The starting design is a nanobody that lies across a helix and a neighbouring strand of its target, a ketosteroid isomerase-related protein from Pseudomonadota.

Target: MSETHKTILQKANAAITQGDCEGFLAFCTDDTQWNFVGDRTLSGKQAVREWMATAYKEPPRFEVHRLIADGDFLSAVGEITLKDEAGKTARHAYCDVWRFRDGKLAELQAFVVEARLEGDAPARQG

Starting nanobody: DVQLQASGGGSVQAGGSLRLSCVASQNIDSLFQMGWYRQVPGSQRERVALIVDDLVEYAGSVEGRFTISRDNAKNSIYLQMNNLKPEDSAVYYCRALGDNAYWGQGTQVTVSS

Predicted complex (target, then binder):
């Protein structure tokens, strides 16, 4: 049984949380294209590698909360904490829409918005 | 909905061992990522160990001392904690990710000098 797209993404994510950018890129197609909606598009592994070297100087802190798979597409919804140039951290909501090709990450449409996520989830009460 | 039940916490002297267990209410074949987290009062929850298929990862602070494992037949994951230190004291939570993320109830681990 081949690995599911959900498993492949989570293996790639595990690599980047350990600071292993090349480990993430190993799951991408050579021509992978990343569109950060409203910001920029990165074409090919080299462009992504160069972007990661500046954007992920520290491994990103993020958690996936939901995975929605259909055909070649996988949406990952969650939150990520990023630092700006001044070193100030902020929590963001994100939705990454991945398109797979031959079991690899071929296209990304990333929606990342700064949001007030702290403490608004209902507490579970027993 | 997936329910997770964590157990195996307790009090132990430094250098001791504990084994945490987390049982899922359904077959864990659909849970692509499982892991253990811990939280000390006043701090954010910290990821301690992660398992995705055959890939395992650990926080640097527990490297070489903790081992995560998975038993699909028992719908369970485990955290073997060896050479425990006072700074390992925390409430430990298991987390599973399938289509959604699910959290277990915490189990307290207390390590005394």
């Amino acid at each position: 049984m081949s690995e599911t797209h959900k498993t492949i993404l989570q293996k790639a994510n595990a690599a980047i949380t350990q600071g292993d950018c090349e480990g993430f890129l190993a799951f991408c197609t050579d021509d992978t294209q990343w569109n950060f909606v409203g910001d920029r598009t990165l074409s090919g592994k080299q462009a992504v590698r160069e972007w990661m070297a500046t954007a992920y100087k520290e491994p990103p802190r993020f958690e996936v909360h939901r995975l929605i798979a259909d055909g070649d597409f996988l949406s990952a919804v969650g939150e990520i904490t990023l630092k700006d140039e001044a070193g100030k951290t902020a929590r963001h909501a994100y939705c990454d829409v991945w398109r797979f090709r031959d079991g690899k990450l071929a296209e990304l449409q990333a929606f990342v918005v700064e949001a007030r996520l702290e403490g608004d989830a209902p507490a579970r009460q027993g | 909905d997936v329910q997770l039940q964590a157990s195996g916490g307790g009090s132990v002297q430094a250098g001791g061992s504990l084994r945490l267990s987390c049982v899922a209410s359904q077959n864990i074949d659909s849970l692509f990522q499982m892991g253990w987290y811990r939280q000390v009062p006043g701090s954010q929850r910290e990821r301690v160990a992660l398992i995705v298929d055959d890939l395992v990862e650990y926080a640097g602070s527990v490297e070489g001392r903790f081992t995560i494992s998975r038993d699909n037949a028992k719908n369970s994951i485990y955290l073997q904690m060896n050479n425990l230190k006072p700074e390992d004291s925390a409430v430990y939570y298991c987390r599973a990710l399938g289509d959604n993320a699910y959290w277990g109830q915490g189990t307290q681990v207390t390590v005394s000098s």

All structures and changes in binding here are computed, not measured. Numbering is sequential along each chain, not by antibody convention.

CDR1 and CDR2 face the target helix that carries Lys6, Gln10, Lys11 and Gln18. CDR3 runs along the strand, pairing backbone to backbone with target His65 and Leu67, while framework residues Tyr37 and Arg47 meet target Glu63.

## Ile28Val

Ile28Val is predicted to boost binding. Neither side chain at this CDR1 position holds a contact with the target, so the effect is presumably indirect. Binder Phe32 gains packing against target Gln10 and Leu67, while binder Arg47 loses its hydrogen bond to the target's Phe62 backbone. This mutant becomes the current lead.

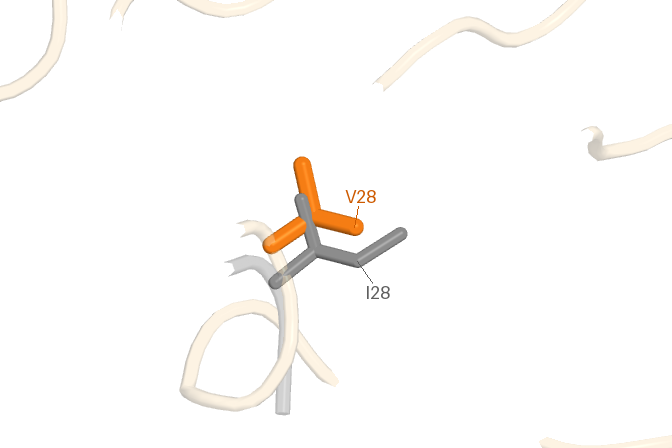
Ile28Val, with the old side chain gray and the new one orange; target residues, blue in other close-ups, are too distant to be drawn. Dashes in these pictures mark polar contacts in a single prediction; only those that persist from model to model count as bonds in the text.

## Leu97Tyr

The binder is changed by Leu97Tyr, and the predicted result is severe impairment. The CDR3 leucine nestles among target Gln10, Val64 and Leu67; with tyrosine, the nanobody cannot be placed reliably. The larger ring probably does not fit.

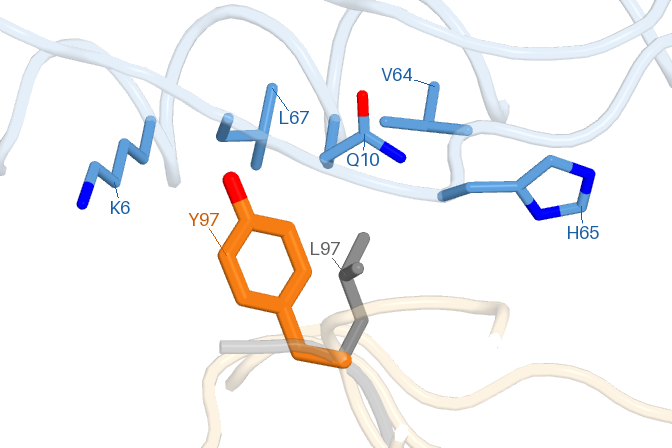
Leu97Tyr laid onto the earlier pose, among target Lys6, Gln10, Val64, His65 and Leu67.

## Gly98Arg

The Gly98Arg mutant is computed to perform on par with the current lead. Glycine only grazes target Leu67, whereas arginine forms a salt bridge with target Glu3 but approaches the positive Lys6. Binder Phe32 also loses its packing on the helix, so gains and costs may cancel.

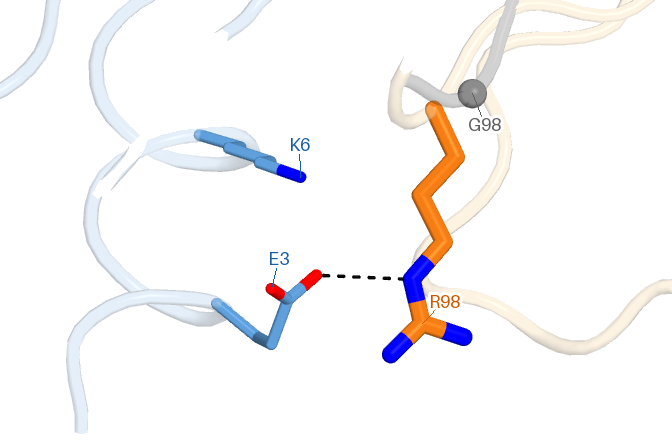
Gly98Arg beside target Glu3 and Lys6.

## Val52Ile and Asn100Glu

Predicted affinity following Val52Ile and Asn100Glu turns out higher. In CDR2, isoleucine covers target Gln10 and Lys11 as valine does. In CDR3, glutamate replaces a hydrogen bond to target Arg66 with a salt bridge and packing, although binder Asp53 loses its bridge to target Lys11. The new charge pair and the extra hydrophobic bulk could each help, and their effects cannot be separated. Both edits are carried forward.

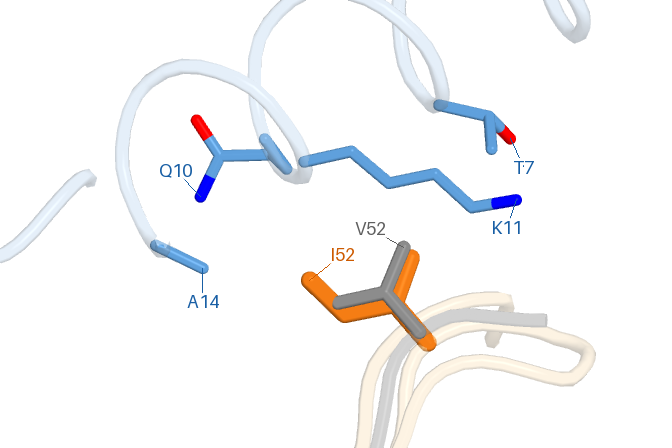
Val52Ile against target Thr7, Gln10, Lys11 and Ala14.

## Asp53Glu

In the modelling, Asp53Glu appears neutral. The CDR2 aspartate only brushes target Thr7 and Lys11; the longer glutamate rests on the first and forms a salt bridge with the second. Binder Asp54 already pairs with that lysine, so another acid may add little. The edit is not kept.

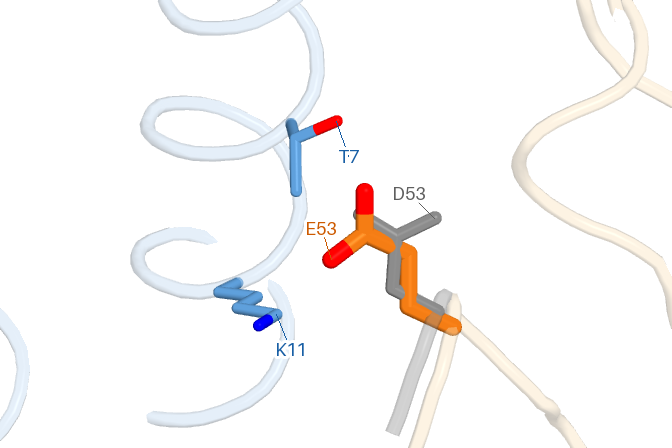
Asp53Glu with target Thr7 and Lys11.

## Glu57Leu and Asp99Tyr

Glu57Leu and Asp99Tyr go in together, and a large predicted loss of binding follows. In the current lead, Glu57 lies against target Ala14 and hydrogen-bonds to Gln18, while Asp99 pairs with target Lys6 and the Leu67 backbone. The mutant has no dependable pose, and the loss of either acid could be responsible.

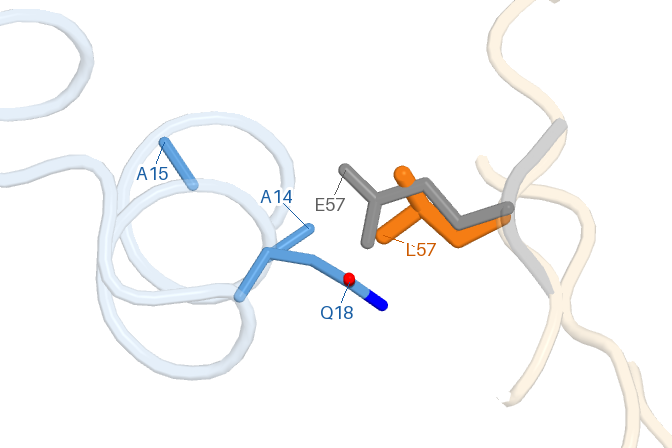
Glu57Leu laid onto the earlier pose, near target Ala14, Ala15 and Gln18.

## Leu50Arg and Asp54Lys

The mutant carrying Leu50Arg and Asp54Lys is predicted to fare far worse than the current lead. Binder position 50 merely skims the target as either residue. Position 54 loses its salt bridge to target Lys11, and the nanobody shifts, its Ile52 and Leu55 leaving that lysine for target Ala14. Added positive charge in CDR2 probably suits this helix poorly, though neither edit is tested alone.

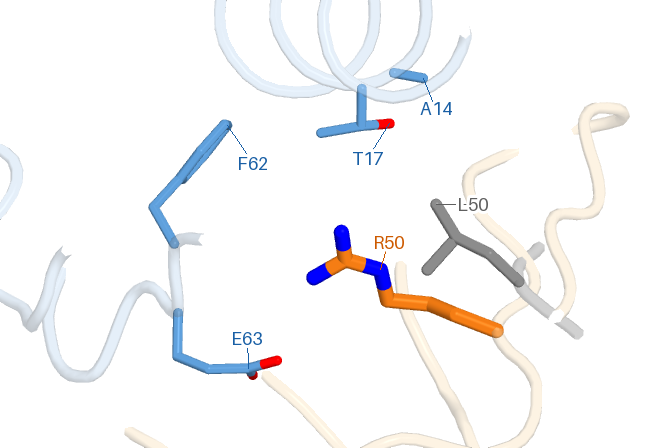
Leu50Arg near target Ala14, Thr17, Phe62 and Glu63.

## Ala101Gly

Modelled affinity after Ala101Gly is much lower. The CDR3 alanine sits against target His65 and shares a backbone hydrogen bond with it; with glycine, no convincing complex emerges. Removing the methyl group probably costs packing and loosens the paired backbone.

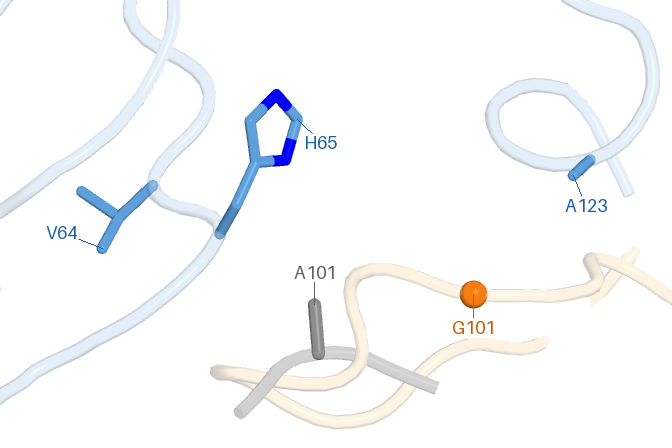
Ala101Gly laid onto the earlier pose, by target Val64, His65 and Ala123.

## Asp54Arg and Asp99Ser

Together, Asp54Arg and Asp99Ser are predicted to compromise binding badly. They remove the acids that pair with target Lys11 and Lys6, respectively, and the nanobody's placement becomes uncertain. Lost charge complementarity is the likely cause, with each edit's share unknown.

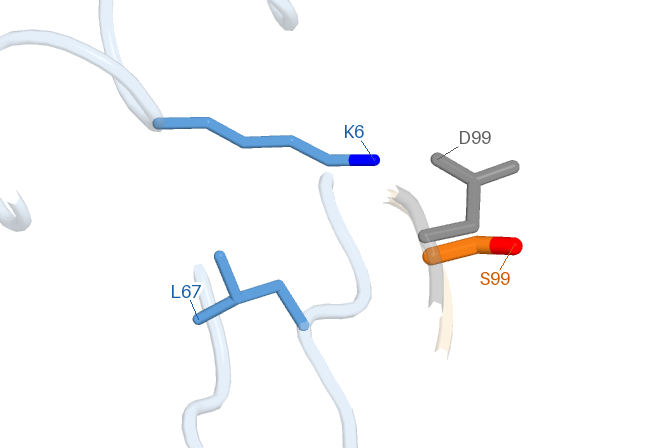
Asp99Ser with target Lys6 and Leu67.

## Arg95Asn and Asp99Tyr

CDR3 is changed by Arg95Asn and Asp99Tyr, and computed binding suffers heavily. Arg95 forms a salt bridge with target Glu63 and a hydrogen bond to the Val64 backbone; asparagine makes neither. Tyr99 keeps the backbone bond to target Leu67 but not the bridge to Lys6. The pose moves, and binder Tyr37 lets go of target Glu63. Both edits may contribute.

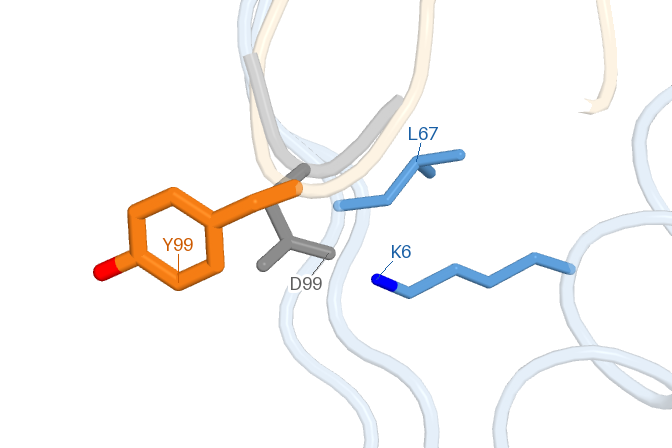
Asp99Tyr with target Lys6 and Leu67.

## Asp99Glu

The Asp99Glu mutant is modelled as far worse than the current lead. The charge and the backbone bond to target Leu67 survive, yet the salt bridge to Lys6 disappears. Among other rearrangements, binder Ala101 loses its packing on target His65. One extra methylene seems enough to misplace the carboxylate.

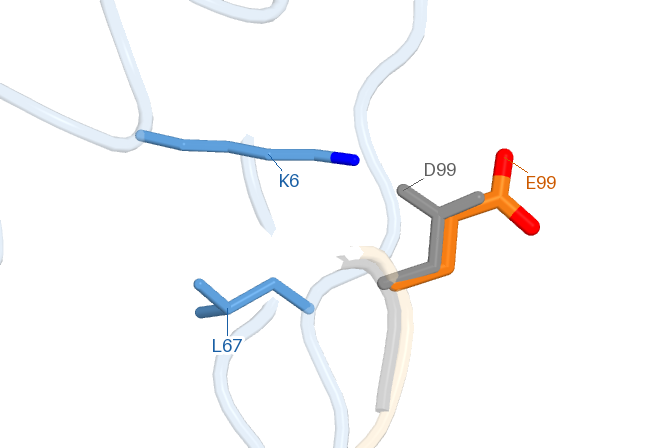
Asp99Glu with target Lys6 and Leu67.

## Ala101Ser

Predicted affinity following Ala101Ser comes out lower. Serine retains the backbone pairing with target His65 and adds a hydrogen bond to that backbone. However, alanine's packing is gone, and binder Leu97 slips off target Gln10. As the glycine mutant also suggests, a small nonpolar contact seems valuable here.

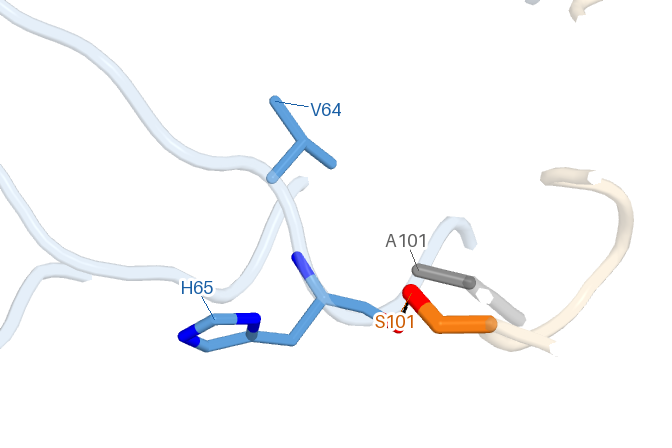
Ala101Ser beside target Val64 and His65.

## Leu55Asp

Leu55Asp is expected to weaken binding. Both CDR2 side chains lie against target Lys11, and aspartate adds a salt bridge to it. But binder Asp54 loses its own bridge there, and binder Glu57 its packing on target Gln18. The new acid apparently displaces an existing partner while giving up hydrophobic surface.

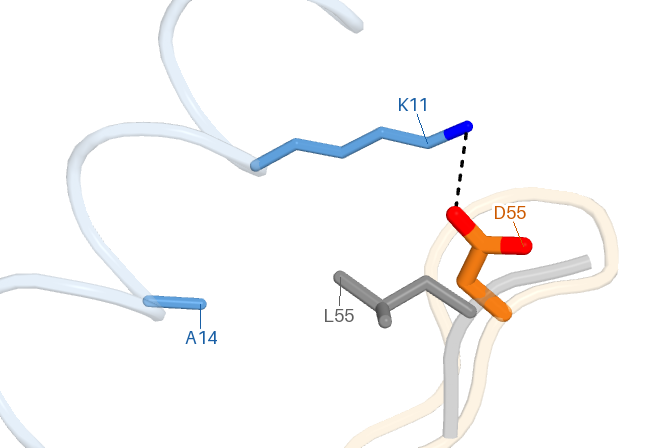
Leu55Asp with target Lys11 and Ala14.

## Ile52Thr

The binder takes Ile52Thr, and predicted binding falls sharply. Isoleucine covers target Gln10 and Lys11, whereas threonine makes no lasting contact. The nanobody shifts, and its Leu55 and Glu57 lose some of their helix contacts. Threonine is also beta-branched, but probably too polar for this patch.

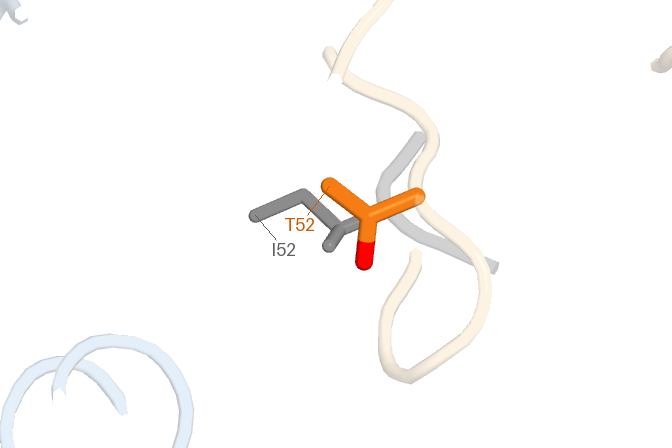
Ile52Thr, with the old binder laid onto the new pose and no target residue near enough to draw.

## Arg95Leu

The Arg95Leu mutant is computed to perform far worse than the current lead. The links to target Glu63 and the Val64 backbone vanish, and binder Tyr37 again releases Glu63. This time the edit stands alone, suggesting that arginine both supplies the charge and steadies the nearby framework contact.

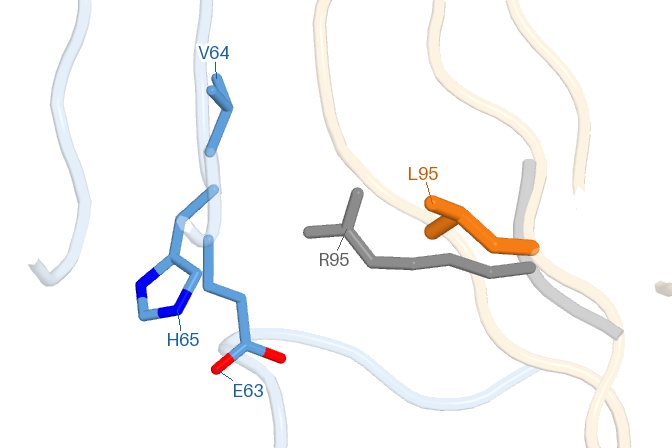
Arg95Leu opposite target Glu63, Val64 and His65.

## Phe32Val

Modelled affinity after Phe32Val turns out higher. The CDR1 valine keeps the ring's contacts with target Lys6, Gln10 and Leu67, dropping only Thr7. Binder Asp53 takes over the bridge to target Lys11 from Asp54, and binder Glu57 gains a hydrogen bond to target Thr17. A smaller side chain may let the loops settle better, though the contacts do not establish this. The edit joins the current lead.

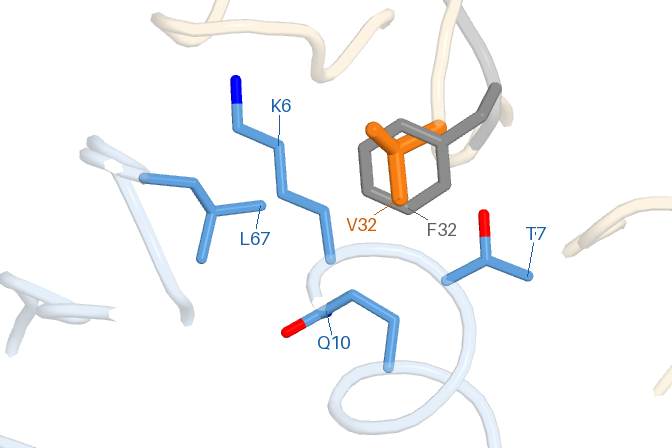
Phe32Val among target Lys6, Thr7, Gln10 and Leu67.

## Ile52Leu

Ile52Leu is predicted to compromise binding. Leucine still touches target Gln10 and Lys11, but the backbone of binder Tyr58 loses a hydrogen bond to target Gln18. Moving the branch point may subtly alter how CDR2 sits. Isoleucine stays.

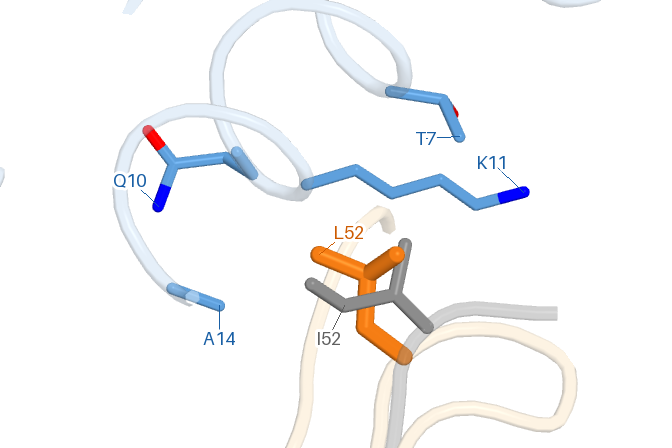
Ile52Leu against target Thr7, Gln10, Lys11 and Ala14.

## The final design and what the target favors

The best design combines Ile28Val, Phe32Val, Val52Ile and Asn100Glu. It is predicted to bind far better than the start, with a confidently modelled interface.

Final nanobody: DVQLQASGGGSVQAGGSLRLSCVASQNVDSLVQMGWYRQVPGSQRERVALIIDDLVEYAGSVEGRFTISRDNAKNSIYLQMNNLKPEDSAVYYCRALGDEAYWGQGTQVTVSS

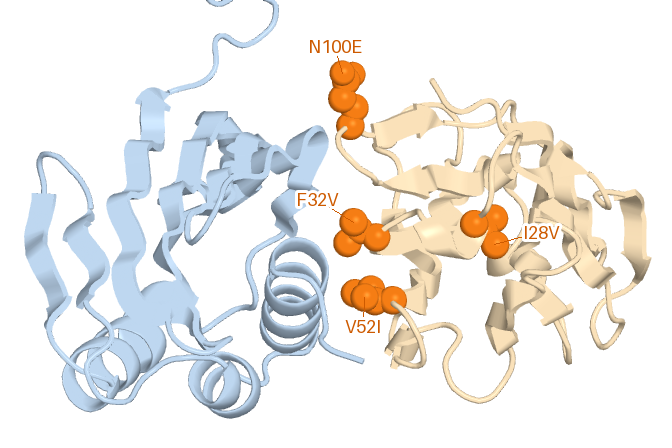
The final complex, with the target pale blue, the binder pale orange and the side chains that differ from the start as orange spheres.

The predictions favor a CDR3 that pairs with the target strand and matches the surrounding charges: Arg95 for target Glu63, and specifically aspartate at 99 for target Lys6. Glu100 complements target Arg66, though its benefit is never isolated. Between these, the binder does best with Leu97 for nonpolar packing and Ala101 against target His65.

Along the helix, the predictions favor a compact valine at binder position 32, a beta-branched hydrophobic residue at 52, leucine at 55 and a CDR2 acid for target Lys11. Away from the interface, valine is preferred to isoleucine at 28.

They argue against a bulky ring at 97, glycine or serine at 101, a polar residue at 52, more positive charge in CDR2 and replacement of Arg95 or Asp99. An added salt bridge or hydrogen bond is no assurance of a predicted gain, especially when it costs existing contacts.